# A minibinder on the surface of a DUF427 protein

The surface covered by this binder is a stretch of β-strands and adjoining loops on a DUF427 domain-containing protein from Alphaproteobacteria. It presents nonpolar side chains, charged groups and exposed backbone. A 78-residue minibinder meets it with two helices, the loop between them and a C-terminal tail.

Target sequence: MNTQSTNTPFAEVEGAIRSPANPNHFMVVQNVEKRVRMYVGDLLVADTTKALRVIEMSHHAYEPRFYIPGEDILADLTKTDTATHCPLKGDASYFSIDGVEMGWRYTPLEFAHILEGHYSFWGLQIRIVEGE

Starting binder sequence: MEEDIEIPKDVIDEVALLIKLASKVPEVSKEDLIKNLRFIAYRYVGSDPKAFKKVIKKFLEMAGYPDVDVDDVSPPFQ

In silico complex, binder last:
């Protein structure tokens, strides 16, 4: 058993990308080897065979997320005034589709550069279809 | 669709990875892990009650929670 029992345990995970500010904040990024499509209602907003899957942990388990390369985004994205910062991933810019803010992308920190040029989306309005 | 719901291997592998990573973070509770299993199941089959219950039952078994009553685990966003 390799779990740590100290006050600030550092989880040992092969291939993890870790926040230097909090080593217990990390993610594992996988290439998704099948087609991923995303819809808002009947609108196809993304269609890719190059999605990334991000599984992220800190003191909580985060919902796994798809990150879509920008060339495979099919909807018109409008940048909003919302911006946030993640010590693991970098500064996030946010985007709306048809006036509803539902997307983001990072300007990634150096160690999270794999996320460069990738968008993710959240919310009930997103329907995801995996495979053909 | 009640019959033989086949969960794709890559969905099974995603769930297995989530469970493995959660096991390395002692602060992740059973409830927190189940919450994320609900999201994966919903992403795969939506909120159809029969399909969701079959899929979440499989995920609960994988996580080591076979005793959790699937009728107590609803799709997210209700």
């Amino acid at each position: 058993m390799n779990t740590q029992s100290t006050n600030t345990p550092f989880a040992e995970v092969e291939g993890a990308i870790r926040s230097p500010a909090n080593p217990n904040h990390f993610m594992v990024v996988q290439n998704v080897e099948k087609r991923v499509r995303m819809y808002v209602g009947d609108l196809l907003v993304a269609d890719t065979t190059k999605a990334l899957r991000v599984i992220e942990m800190s003191h909580h388990a985060y919902e796994p997320r798809f990150y879509i390369p920008g060339e495979d985004i099919l909807a018109d994205l409008t940048k909003t005034d919302t911006a946030t910062h993640c010590p693991l991933k970098g500064d996030a810019s946010y985007f709306s589709i048809d006036g509803v803010e539902m997307g983001w992308r990072y300007t990634p920190l150096e160690f999270a550069h794999i996320l460069e040029g990738h968008y993710s989306f959240w919310g009930l309005q997103i329907r995801i279809v995996e495979g053909e | 669709m009640e019959e033989d719901i086949e969960i794709p291997k890559d969905v099974i592998d995603e769930v297995a990875l989530l469970i493995k990573l959660a096991s390395k973070v002692p602060e992740v509770s059973k409830e927190d892990l189940i919450k994320n299993l609900r999201f994966i199941a919903y992403r795969y089959v939506g909120s159809d009650p029969k399909a969701f219950k079959k899929v979440i039952k499989k995920f609960l078994e994988m996580a080591g929670y076979p005793d959790v009553d699937v009728d107590d685990v609803s799709p997210p966003f209700q």

All structures and binding changes here come from computational modelling, not from measurement. Each candidate is built on the working design, the best binder so far, and compared with it.

## The second helix and the tail

The first candidate combines Phe39→Tyr in the second helix with Phe77→Pro in the tail. The two phenylalanines rest against target Glu63 and Leu124, respectively. The pair is predicted to make for an essentially unchanged binder and is not kept. The tyrosine maintains the Glu63 contact, as suits a similar ring, while the proline only grazes Leu124.

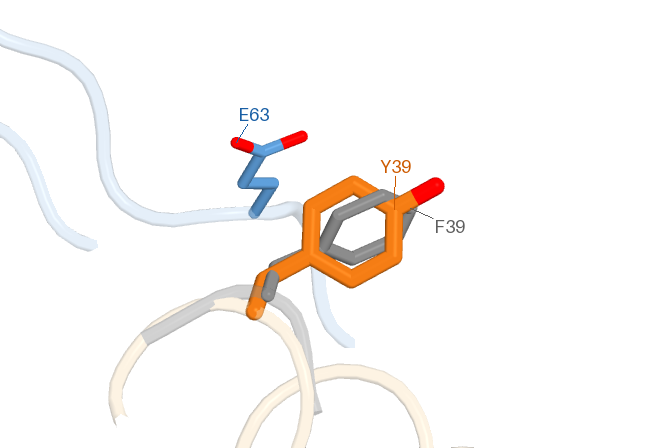
Phe39→Tyr beside target Glu63, with the old side chain in gray, the new one in orange and the target in blue. Dashes in these pictures mark polar contacts in a single prediction; the discussion ignores those that don't recur across predictions.

Arg43→Trp replaces a second-helix residue that lies against target Phe66 and Ile128 and forms a salt bridge with target Glu130, close to the target's like-charged Arg53. The variant is expected to be less able to bind, so arginine stays. Tryptophan covers target Pro64, Phe66 and Ile128, but this nonpolar contact apparently cannot make up for the lost salt bridge.

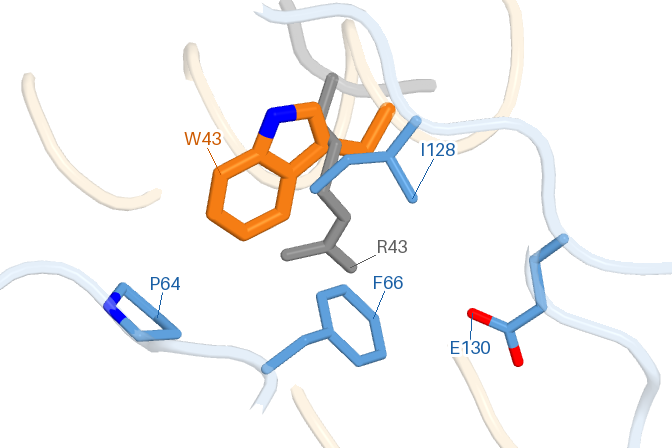
Arg43→Trp among target Pro64, Phe66, Ile128 and Glu130.

## The two helices and their periphery

Val11→Ile alters a first-helix residue that has no lasting contact with the target. The computed outcome is positive for binding, and Ile11 enters the working design. The longer side chain just brushes target Lys34 and Glu130. Isoleucine generally suits a helix better than valine, which may help, but contacts this faint do not explain the gain.

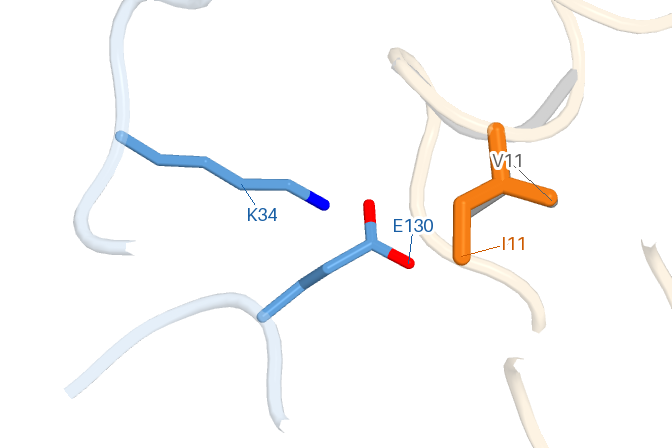
Val11→Ile near target Lys34 and Glu130.

Asn36→Thr acts where the second helix meets a target loop. The asparagine hydrogen-bonds to the backbone of target Ala61 and Glu63 and touches Ala61 and Pro64. The predicted consequence is strengthened binding, and Thr36 is carried forward. Threonine keeps the bond to Ala61 and leans on Glu63, while binder Ala22 gains contact with target Met57. A compact hydrogen-bonding side chain may let the helices seat more closely.

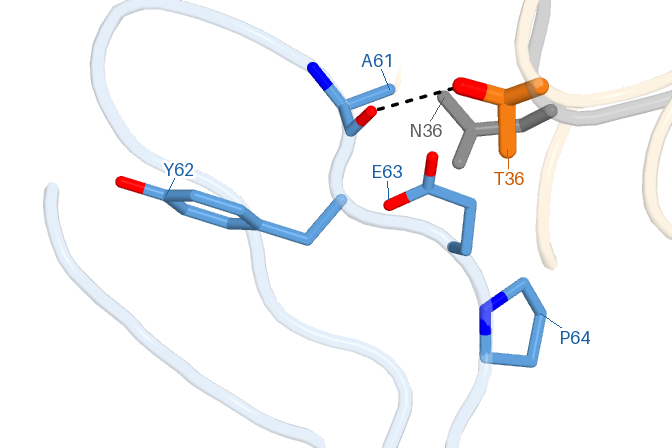
Asn36→Thr against target Ala61, Tyr62, Glu63 and Pro64.

Phe77→Gly removes the tail ring that lies on target Leu124. In the model this makes for a binder of about the same strength, and phenylalanine remains. Glycine hardly reaches Leu124, which suggests that the ring's contact contributes little.

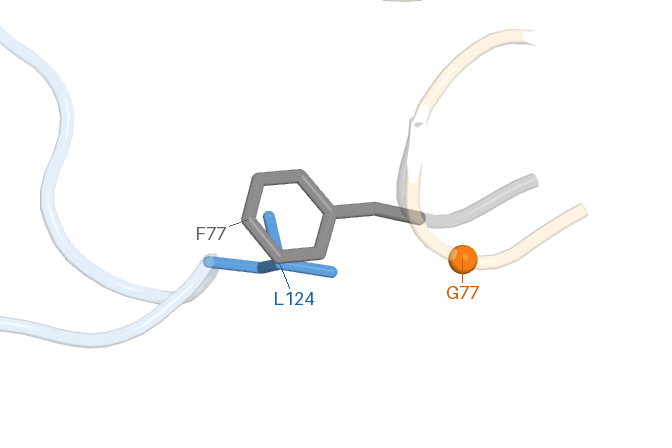
Phe77→Gly beside target Leu124.

Asp10→Ser removes a first-helix charge that pairs with target Lys34 but also sits near the target's acidic Glu130. The replacement is expected to leave the binder less able to bind and is dropped. Serine makes only a glancing contact with Glu130, and binder Arg43 loses both its salt bridge to that residue and its contact with target Phe66. The aspartate's attraction to Lys34 probably outweighs the nearby repulsion and helps align neighbouring charges.

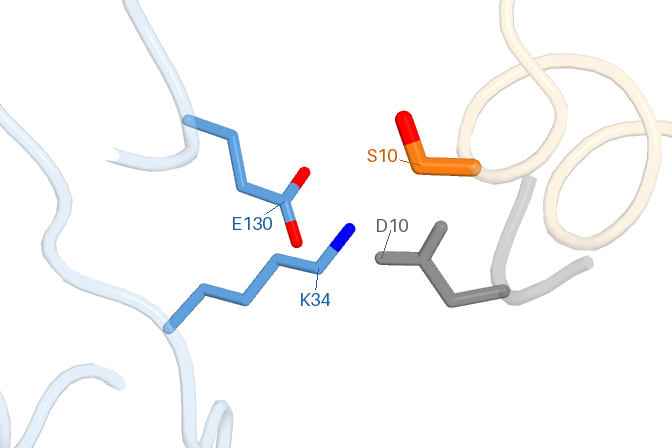
Asp10→Ser with target Lys34 and Glu130.

## The connecting loop and its flanks

Lys24→Ser and Asp32→Phe are made together, on either side of the binder's connecting loop. The lysine touches target Val13, and the aspartate rests against target His60 and hydrogen-bonds to it. Computed against the working design, the outcome is negative for binding, and neither is kept. Serine only skims target Val13 and Phe26, while phenylalanine meets His60 without the hydrogen bond. Either loss could be responsible.

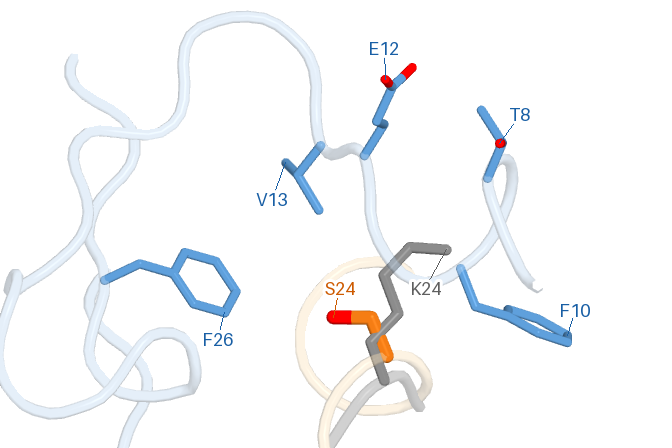
Lys24→Ser near target Phe10, Val13 and Phe26.

Val25→His changes a loop residue nestled against target Phe26 and Met57. The predicted consequence is preserved binding, and valine stays. Histidine keeps both contacts, reaches target Phe10 and hydrogen-bonds to the backbone of target Asn24 and Ser58. Binder Leu21, however, loses touch with target Val28 and Ile55, so gains in the loop may be offset on the strands.

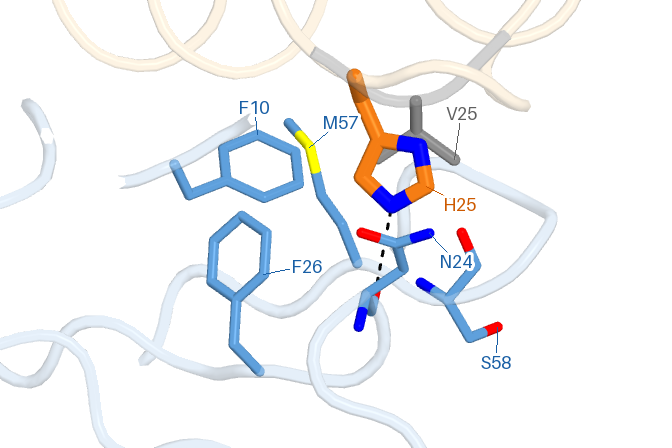
Val25→His among target Phe10, Asn24, Phe26, Met57 and Ser58.

## The target's strands and adjoining loop

Glu14→Lys reverses the charge of a first-helix residue that forms a salt bridge with target Arg53, touches target Pro64 and lies near target Glu130. It is predicted to make for a worse binder and is set aside. Lysine pairs with Glu130 but puts a positive charge beside Arg53, and binder Arg43 leaves target Phe66 and Ile128 for target Glu63. The new ion pairs appear to be a poor exchange for the original arrangement.

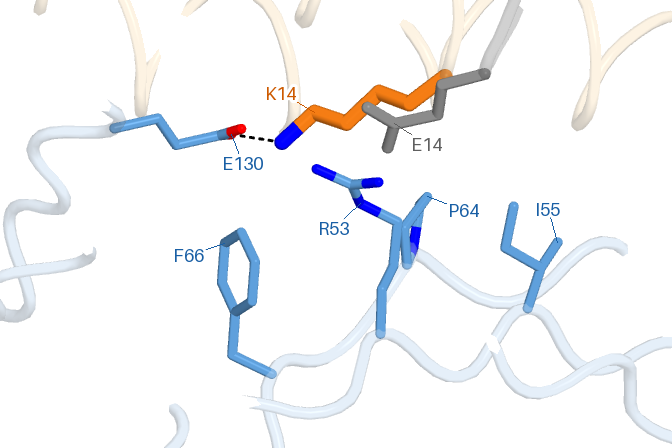
Glu14→Lys with target Arg53, Ile55, Pro64, Phe66 and Glu130.

Another candidate joins Leu18→Trp to Asp32→Thr. The first-helix leucine lightly contacts target Ile55, Met57, Ala61 and Tyr62, and the aspartate bonds to target His60. This variant is expected to be less able to bind and is not adopted. Tryptophan lies against target Met57, Ala61 and Pro64 and bonds to the Tyr62 backbone, but the new threonine loses His60, and binder Thr36 loses its bond to Ala61. The bulky ring may displace its neighbours, although its effect cannot be separated from the loss of aspartate.

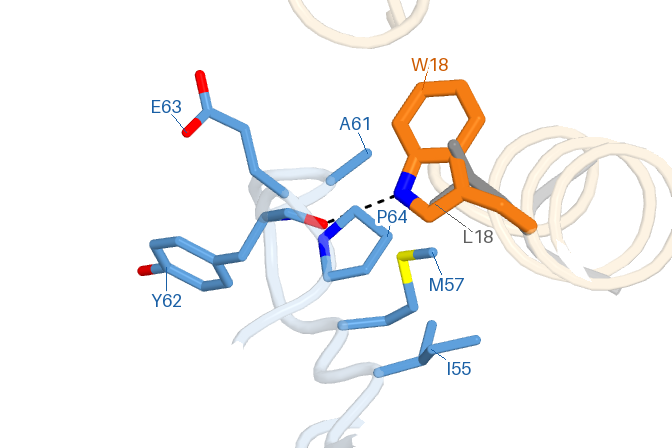
Leu18→Trp facing target Ile55, Met57, Ala61, Tyr62 and Pro64.

Glu27→Ala shortens a residue of the connecting loop that touches target His59. The computed outcome is flat for binding, and the working design keeps glutamate. Alanine still touches His59, so neither length nor charge seems essential here.

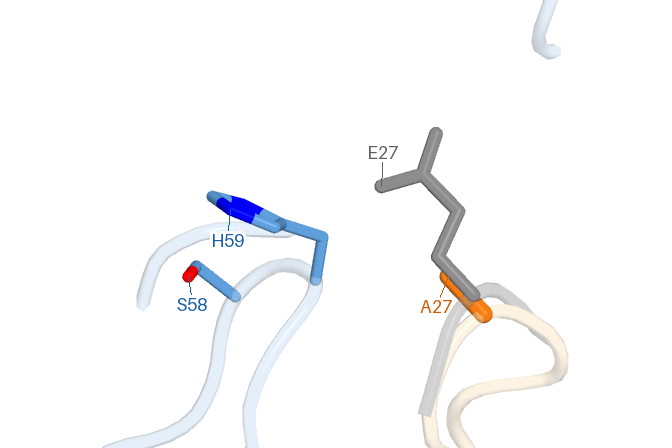
Glu27→Ala beside target Ser58 and His59.

Thr36→Met removes the threonine that bonds to the backbone of target Ala61 and leans on target Glu63. The predicted consequence is weakened binding, so threonine is retained. Methionine spreads over target Ala61, Tyr62 and Glu63 without the hydrogen bond. Asparagine and threonine both supply that bond, and this exposed backbone probably prefers a small polar partner.

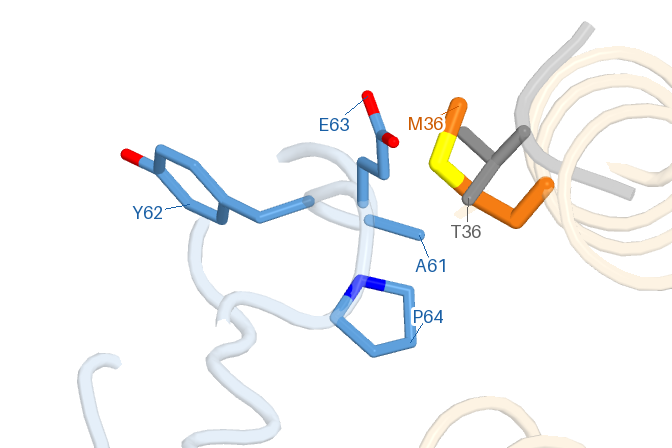
Thr36→Met against target Ala61, Tyr62, Glu63 and Pro64.

## Behind the binding face

Ala51→Lys and Met62→Ile are introduced together in the binder's third helix, where neither original residue engages the target. The pair is predicted to make for a better binder, and both join the working design. Neither new residue engages the target either, though binder Phe77 gains contact with target Trp122. An indirect effect on the fold is possible, but the contacts neither explain the gain nor show which replacement matters.

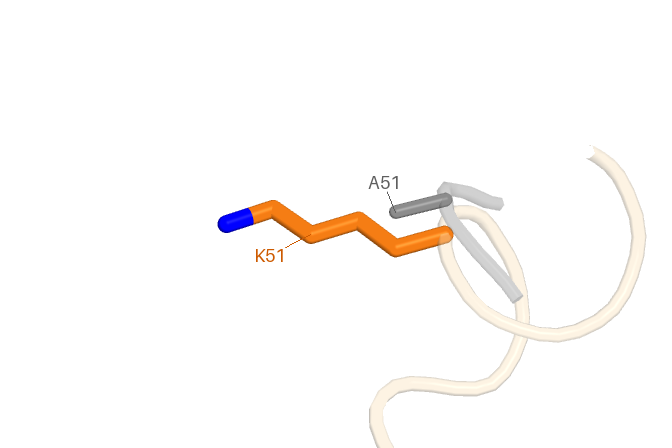
Ala51→Lys, with no target residue near enough to be shown.

## The first helix and the tail

Leu17→Asp puts a carboxylate where the binder's leucine rests on target Ile55. The computed outcome is strongly negative for binding, and leucine stays. Aspartate hydrogen-bonds to target Gln30 but gives up Ile55, while binder Phe39 and Arg43 lose target Glu63 and Phe66, respectively. The large penalty probably reflects both the lost hydrophobic contact and the cost of stripping water from a charge beside a nonpolar surface.

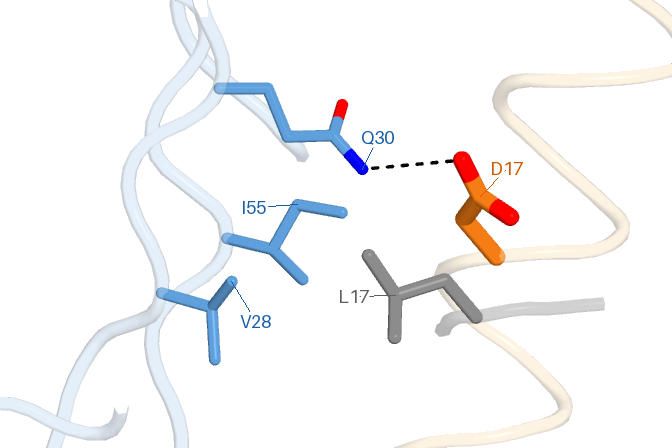
Leu17→Asp near target Val28, Gln30 and Ile55.

Glu14→Leu places a nonpolar residue where glutamate pairs with target Arg53 and touches target Pro64. The modelled consequence is weakened binding, and the replacement is discarded. Leucine contacts target Arg53, Ile55 and Pro64, and binder Arg43 again moves off target Phe66 and Ile128. Since lysine also does worse here, the salt bridge to Arg53 is probably what this position supplies.

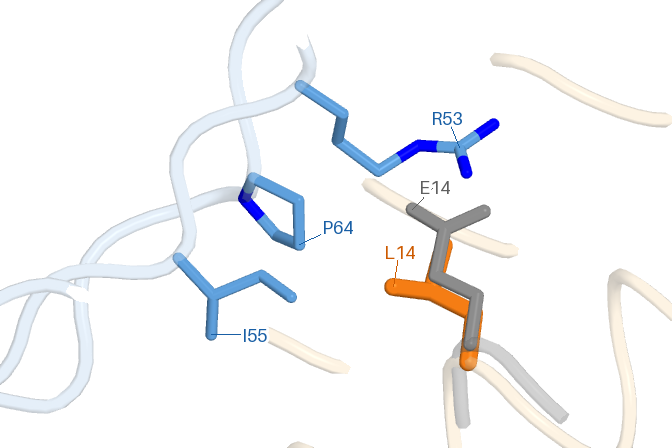
Glu14→Leu with target Arg53, Ile55 and Pro64.

Phe77→Gly is tried again, now that the ring spans target Trp122, Gly123 and Leu124. The variant is expected to be about as able to bind, and the working design stands. Glycine retains only a trace of contact with Leu124, but binder Tyr42 and Pro76 now meet that residue. The ring may matter little, or these residues may cover for it.

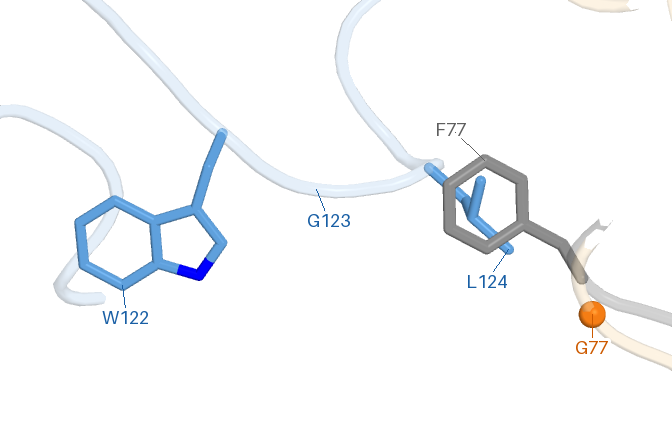
Phe77→Gly beside target Trp122, Gly123 and Leu124.

Ile11→Val restores the starting residue at a position where isoleucine makes no persistent target contact. It is predicted to make for a worse binder, so isoleucine stays. Valine makes no persistent contact either. The result agrees with the earlier gain from isoleucine, though the contacts again leave the preference unexplained.

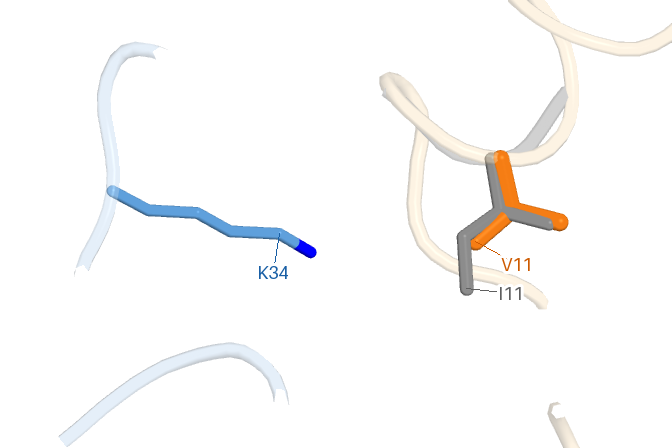
Ile11→Val near target Lys34.

## The interface as a whole

The best design carries Val11→Ile, Asn36→Thr, Ala51→Lys and Met62→Ile. It is predicted to bind far better than the starting binder, and its interface is modelled with confidence.

Final binder sequence: MEEDIEIPKDIIDEVALLIKLASKVPEVSKEDLIKTLRFIAYRYVGSDPKKFKKVIKKFLEIAGYPDVDVDDVSPPFQ

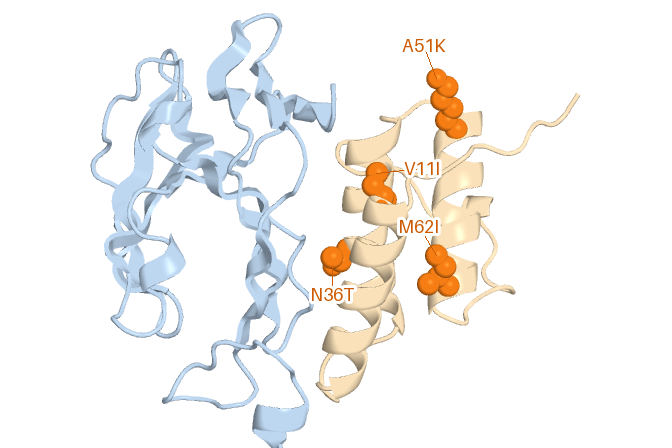
The final complex, with the target in pale blue, the binder in pale orange and the side chains that differ from the start as orange spheres.

The predictions favor a nonpolar binder face over target Phe26, Val28, Ile55 and Met57, supplied by binder Leu17, Leu18, Leu21, Ala22 and Val25. Beside it, they favor matched charges: binder Asp10 with target Lys34, binder Glu14 with target Arg53, and binder Arg43 with target Glu130. That arginine also lies across target Phe66 and Ile128, and several candidates with weaker predicted binding disturb its placement.

Along the target's loop, the model prefers a compact hydrogen-bonding side chain at binder position 36, with threonine the best of those tried. Binder Asp32 is prudent to keep for its bond to target His60, although it is replaced only alongside other changes. Away from direct contact, the predictions favor binder Ile11 and the Lys51 and Ile62 pair, while binder positions 25, 27, 39 and 77 tolerate the replacements tried.

The change most clearly disfavored is an acidic side chain at binder position 17, against target Ile55. The predictions also argue against giving up the salt bridges or the backbone hydrogen bond to target Ala61, even in exchange for broader nonpolar contact.